The target is bacterial uridylate kinase.

Target sequence: MKRVLLKLSGEALMCKDTNLSIKQEMLDHFATEVKDAHSMGVQIALVVGAGNIIRGKTFAGANEETRIEGDYMGMLATIINSMALRSKMQSHGLDVRLQSALSMDQVAQLYIRDKALSGLEEGKILIFAGGTGNPFFTTDTAAALRASEINADALLKGTNVDGVYDKDPNEHADSKLIKEASFLDVINKELQVMDATAITMCKDQNIPIRVFNIHEPGNLRKVLAGEQLGTTISAAGAS

Starting binder sequence: GKTPKQIAKKYAKEVTDAETNEEAMKKVLSKLSGLSLNQKIQIMAFALIKLVSLRNGFDFDFDFDD

Structure prediction before any mutation:
Amino acid sequence: MKRVLLKLSGEALMCKDTNLSIKQEMLDHFATEVKDAHSMGVQIALVVGAGNIIRGKTFAGANEETRIEGDYMGMLATIINSMALRSKMQSHGLDVRLQSALSMDQVAQLYIRDKALSGLEEGKILIFAGGTGNPFFTTDTAAALRASEINADALLKGTNVDGVYDKDPNEHADSKLIKEASFLDVINKELQVMDATAITMCKDQNIPIRVFNIHEPGNLRKVLAGEQLGTTISAAGAS
Amino acid sequence: GKTPKQIAKKYAKEVTDAETNEEAMKKVLSKLSGLSLNQKIQIMAFALIKLVSLRNGFDFDFDFDD
């Protein structure tokens, strides 16, 4: 793979034990993984979610204005997570460009596709923040949109489980890791990967999705090296 | 008058004792009644940065007092 977009959940940054929204050890882990992957010559862009800072269910109310304000709060929270990740990556020696779909010139460059592309070609790490810049979309949909715009070879979803299972592995001892699935299989079987909008966008742009355990050291490098760990979602599906 | 950053800094400090970020930010938002969505977004952005900084002890290298 020459160019990838890596999506991380906001919850991946938190510490449940100390109730801290952003844990330095988790930032260090992801900076290390990205640095190792970048050393292979792969162009890397990132999107990080917001759930460690703002949870939509807790903020959402009954009326449309409260929903829209909550969605903007979630998009703003992705900027905060992205600032923290940029700072940690810079401390590891990476050259990072942070772009935001929401105008916040004091902390981020406005998202401009051509500047993102030139940054990737120059060997910069790109972090895309602010979601899509519009309410009603998830950070997974934002990741799919950005991956399409930069012509990524794959959308990588880094999770805390080994991939997509046919049923919840925490509740079912007989659950099986799905190694390969088609986009239509994911939609029709309602597999828990991403929201349907994100999956449909990747399907329409023919961008394969790789779901793997990013918390296991070295897994990002292994995926980029062509190892078949985790789940691959593509137009072909199971071969 | 006060800038969005100055307003945000004040309100974020007034709500640091809320149990969650969501509770704190709802209180900030209630103080912005009558403002446009765009004005609210600007103040909310700076307030959320300040609140997360205070709660995590994290310095985002962001100046609220320029």

Every structure and outcome here reflects a computed prediction of the interface, not a laboratory measurement.

The first variant combines K5R in binder helix 1 with E22A in helix 2 and is predicted to diminish binding relative to the starting design, which remains the reference. R5 loses the hydrogen bond to target Q106. A22 gives up a salt bridge and a backbone hydrogen bond to target R55 and only grazes target I54, T58 and F59. Either mutation could be responsible.

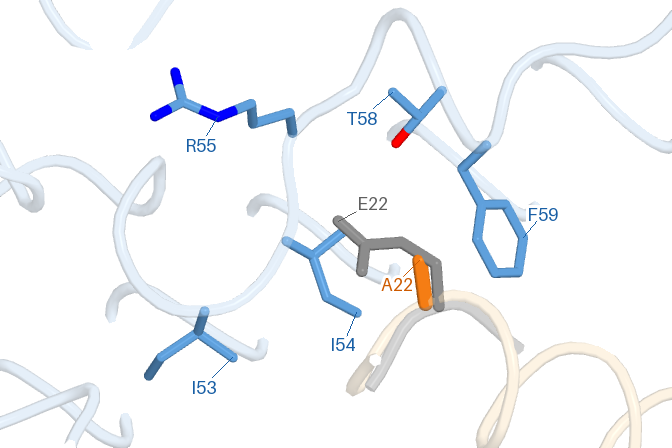
E22A near target I54, R55, T58 and F59, with the old side chain gray, the new one orange and target residues blue. These views use one predicted model apiece and draw its polar contacts as dashes; some don't hold up in repeat predictions, and the text doesn't count them.

F46L, in helix 3, is predicted to destabilize the complex. The phenylalanine rests against target Q106, which the smaller leucine hardly reaches, and binder L48 loses contact with target L76. The broad ring probably covers this surface better.

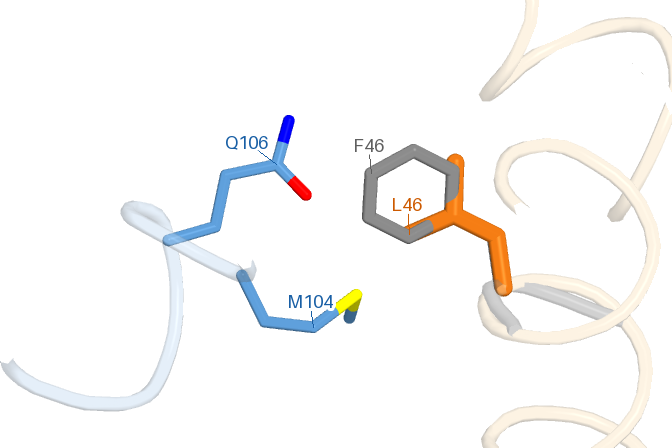
F46L beside target M104 and Q106.

With E22N, predicted binding is essentially unchanged. Asparagine forfeits the salt bridge to target R55 but keeps the hydrogen bond to its backbone and adds one to target T58. A negative charge therefore seems dispensable when hydrogen bonding persists.

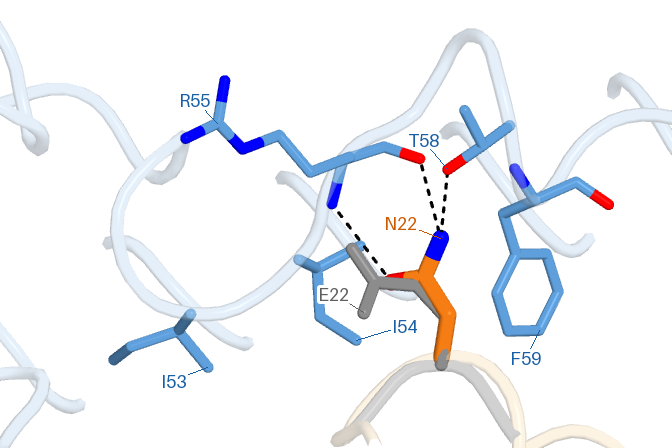
E22N near target R55, T58 and F59.

V52Y, in helix 3, is predicted to destabilize the complex severely. Valine sits against target I53 and I80, whereas the tyrosine variant cannot be placed reliably on the target. A large, rigid ring may not fit this hydrophobic site.

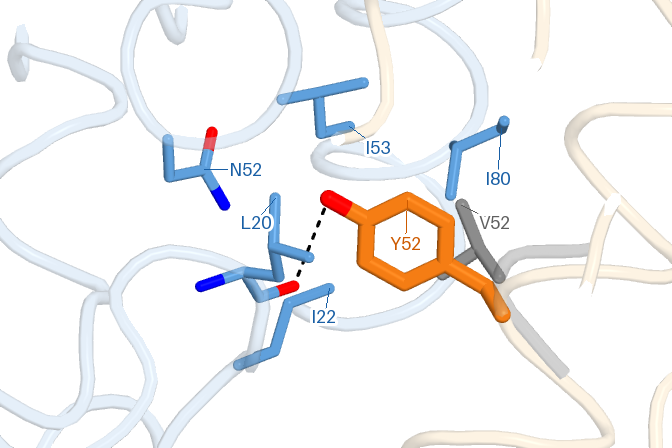
V52Y among target I22, I53 and I80.

A47V, also in helix 3, is predicted to boost binding and enters the reference. Neither side chain touches the target consistently, although binder L29 gains a contact with target M73. Any benefit is probably indirect, perhaps through the way the binder's helices settle together.

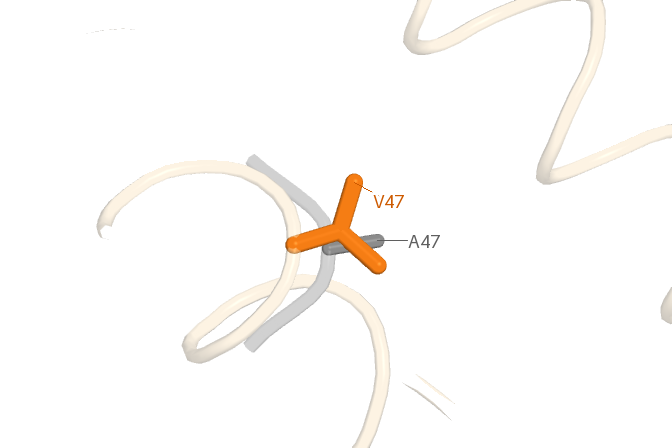
A47V, with no target residue close enough to draw.

The helix 3 mutation R55L is predicted to diminish binding sharply. Both residues only brush target L20. Elsewhere, binder K5 loses its hydrogen bond to target Q106 and binder L29 leaves target F59, but the local contacts do not explain so large an effect.

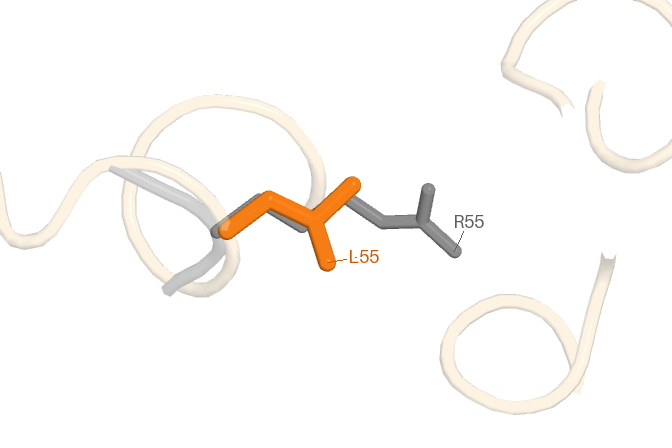
Binder R55L, with no target residue within drawing range.

For I49D, in the same helix, the prediction is a much less stable complex. Isoleucine lies against target I80, which aspartate scarcely meets, and binder K5, Q42 and A45 lose their respective contacts with target Q106, S103 and M104. The likely cost is placing a charge on a nonpolar surface.

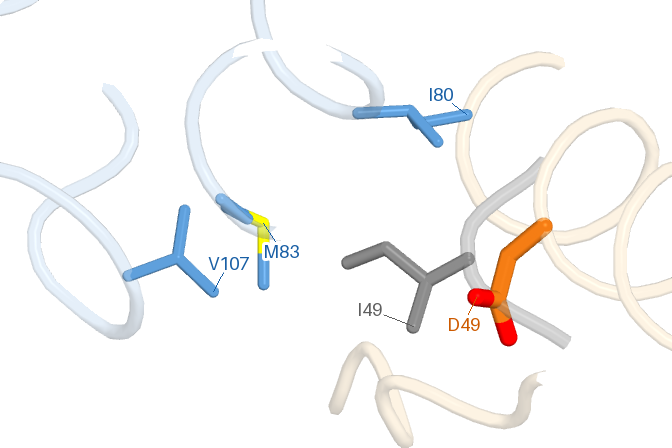
I49D facing target I80, M83 and V107.

Next door, L48F is predicted to diminish binding greatly. Leucine fits among target I53, L76, A77 and I80, while phenylalanine trades I53 and A77 for I54 and M73. Binder F62 also separates from target Q106 and V107, suggesting that the ring disturbs the fit well beyond its own site.

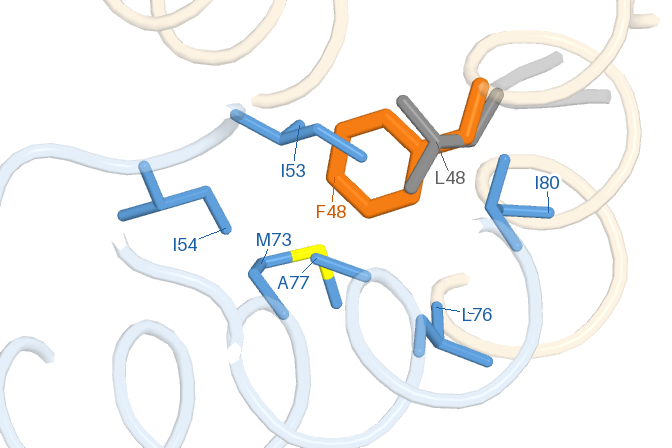
L48F among target I53, I54, M73, L76, A77 and I80.

Pairing E22K with L37V in helix 3 is predicted to destabilize the complex strongly. In the reference, E22 touches target T58 and F59, and L37 touches target Y72; the variant has no dependable bound arrangement. Lysine may be repelled by target R55, or valine may fall short of Y72, but the effects cannot be separated.

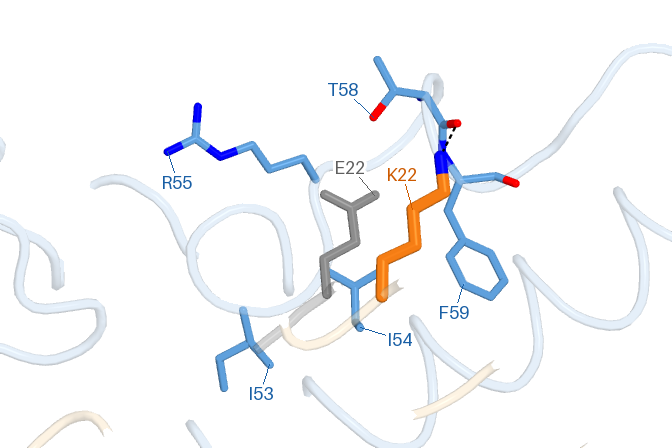
E22K near target R55, T58 and F59.

A45L, in helix 3, is predicted to stabilize the complex and is carried forward. Alanine contacts target L76 and M104, and leucine keeps both while reaching I79 and V107. Binder I41 and Q42 also gain contact with target M104. The longer side chain appears to fill hydrophobic space that alanine leaves empty.

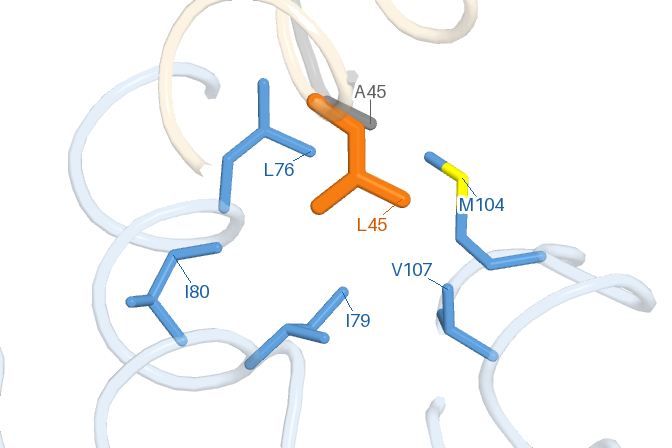
A45L among target L76, I79, M104 and V107.

A predicted boost in binding follows N21Y, in helix 2, which joins the reference. Asparagine hydrogen-bonds to the backbone of target I53. Tyrosine instead lies against target I53 and S21 and hydrogen-bonds to S21, so its mix of ring surface and polarity plausibly suits these target loops.

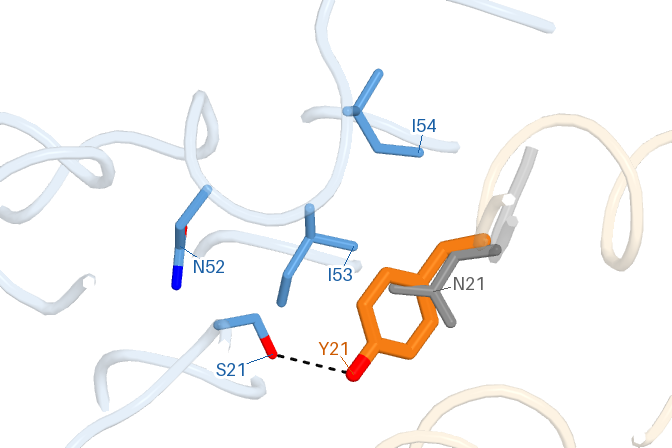
N21Y beside target S21 and I53.

Together, K26R in helix 2 and F62L in the C-terminal loop make no appreciable difference to predicted binding, and neither is kept. R26 loses the hydrogen bond to the backbone of target T58 and most of the contact with target F59. L62 still meets target V107, which suggests that this contact does not require a ring.

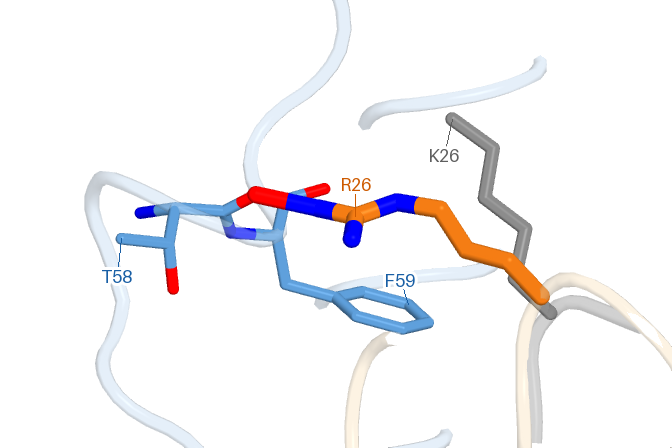
K26R beside target T58 and F59.

E22D leaves the predicted stability of the complex about level, so the reference stands. The shorter acid preserves the hydrogen bonds to the backbone of target R55 and G56, along with the surrounding packing. Like asparagine, it adds a hydrogen bond to target T58 without evident benefit.

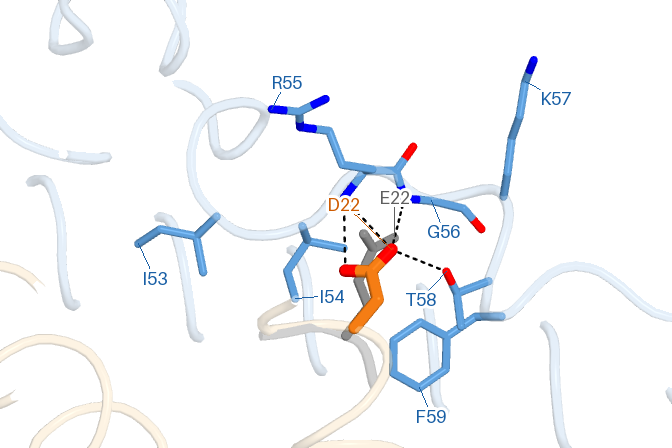
E22D near target R55, G56, T58 and F59.

V52M is predicted neither to boost nor to diminish binding and is not adopted. Methionine extends beyond target I80 to I22 and I53, but binder Y21 loses its hydrogen bond to target S21, and binder I41 leaves target L76 and M104. The gains and losses may cancel. Flexibility could explain why methionine is tolerated where tyrosine is not.

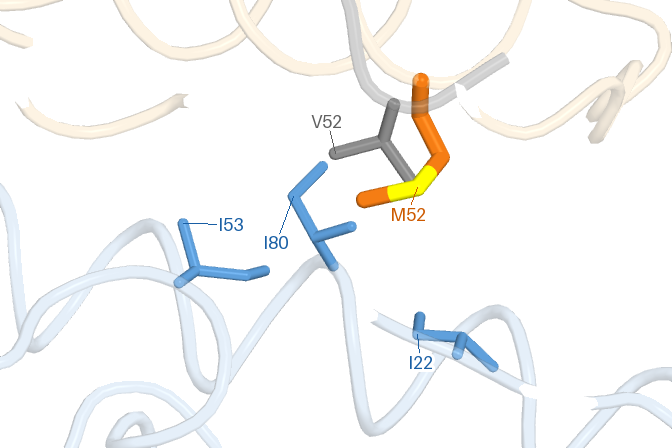
V52M among target I22, I53 and I80.

Predicted stability also holds steady with L45W, and the reference keeps leucine. Tryptophan adds target I80 and M83 to the leucine's contacts, while binder K5, M25 and L29 lose contacts with target Q106, I54 and F59, respectively. The site appears to accept more bulk without rewarding it.

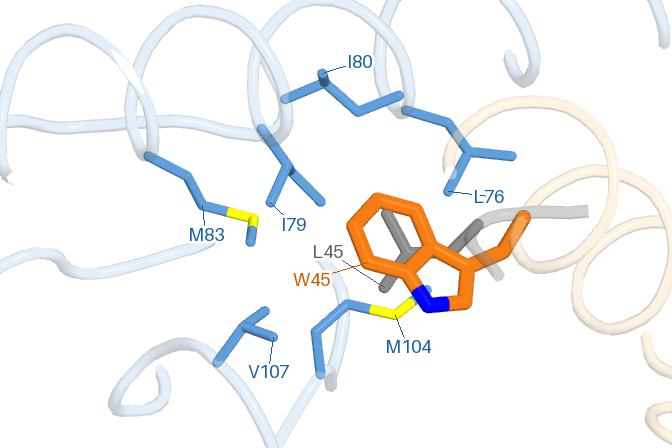
L45W among target L76, I79, I80, M83, M104 and V107.

Combining E22D with Q42I in helix 3 has little net effect on predicted binding, and the reference is retained. D22 again bonds to the backbone of target R55 and G56. I42 has no stable target contact, so the hydrogen bond from Q42 to the backbone of target S103 seems expendable here.

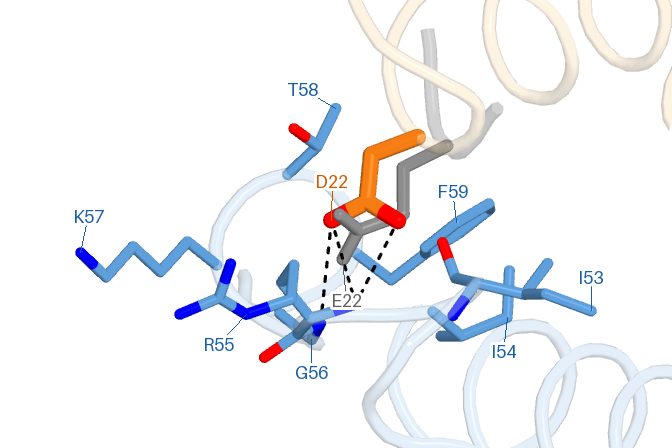
E22D alongside target R55, G56, T58 and F59.

The variant carrying I41L in helix 3 and G57N in the following loop is predicted to stabilize the complex and becomes the reference. L41 keeps target Y72 and L76 but releases M104, while N57, like glycine, makes no lasting target contact. Binder L29, M44 and L45 gain contacts with target E69, L76 and I80, respectively, although helix 2 loses others. Subtle repacking or a less flexible loop could contribute, and neither mutation can be credited alone.

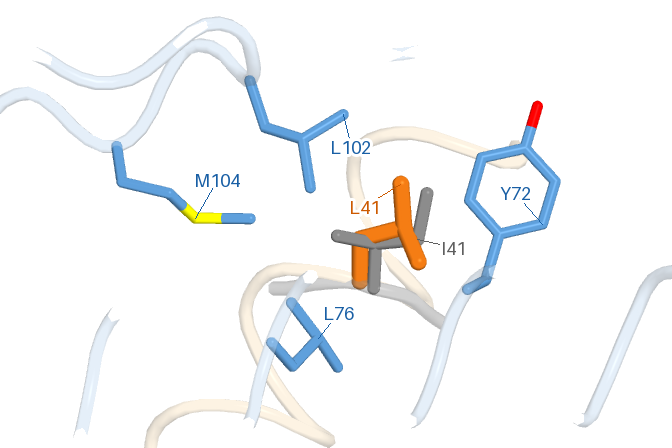
I41L near target Y72, L76 and M104.

The best design overall carries N21Y, I41L, A45L, A47V and G57N. It is predicted to bind far better than the starting design, and its interface is modelled with confidence.

Final binder sequence: GKTPKQIAKKYAKEVTDAETYEEAMKKVLSKLSGLSLNQKLQIMLFVLIKLVSLRNNFDFDFDFDD

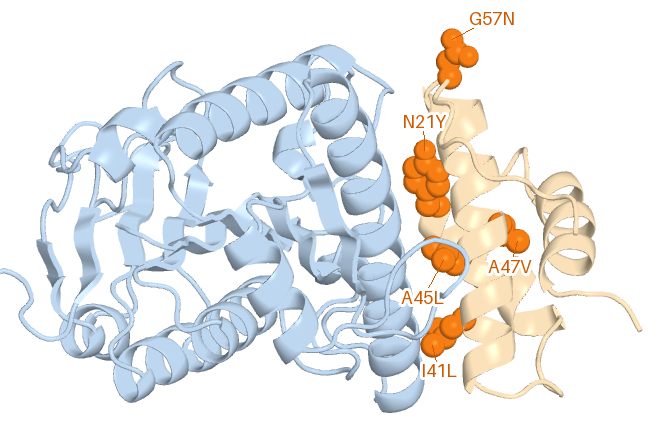
The final complex, with the target pale blue, the binder pale orange and side chains that differ from the start as orange spheres.

Against this target, the predictions favor a hydrophobic face on binder helix 3, where L37, L41, M44, L45, L48, I49 and V52 cover the target helix running through Y72, M73, L76, I80 and M83. Size matters position by position. Binder position 45 does better with leucine than alanine and gains nothing more from tryptophan, position 48 prefers leucine to phenylalanine, and position 52 accepts valine or methionine. Phenylalanine is favored over leucine at 46, beside target Q106, and binder F58, F60 and F62 extend the nonpolar surface.

On helix 2, the predictions favor tyrosine at 21, against target S21 and I53, and accept glutamate, aspartate or asparagine at 22, each hydrogen-bonding to the backbone of target R55. Binder V47 and R55 are worth keeping despite having little direct contact, as is the pairing of L41 with N57. The predictions argue against aromatic rings at 48 and 52, an acidic residue at 49, leucine at 55, and the combinations of K5R with E22A and E22K with L37V.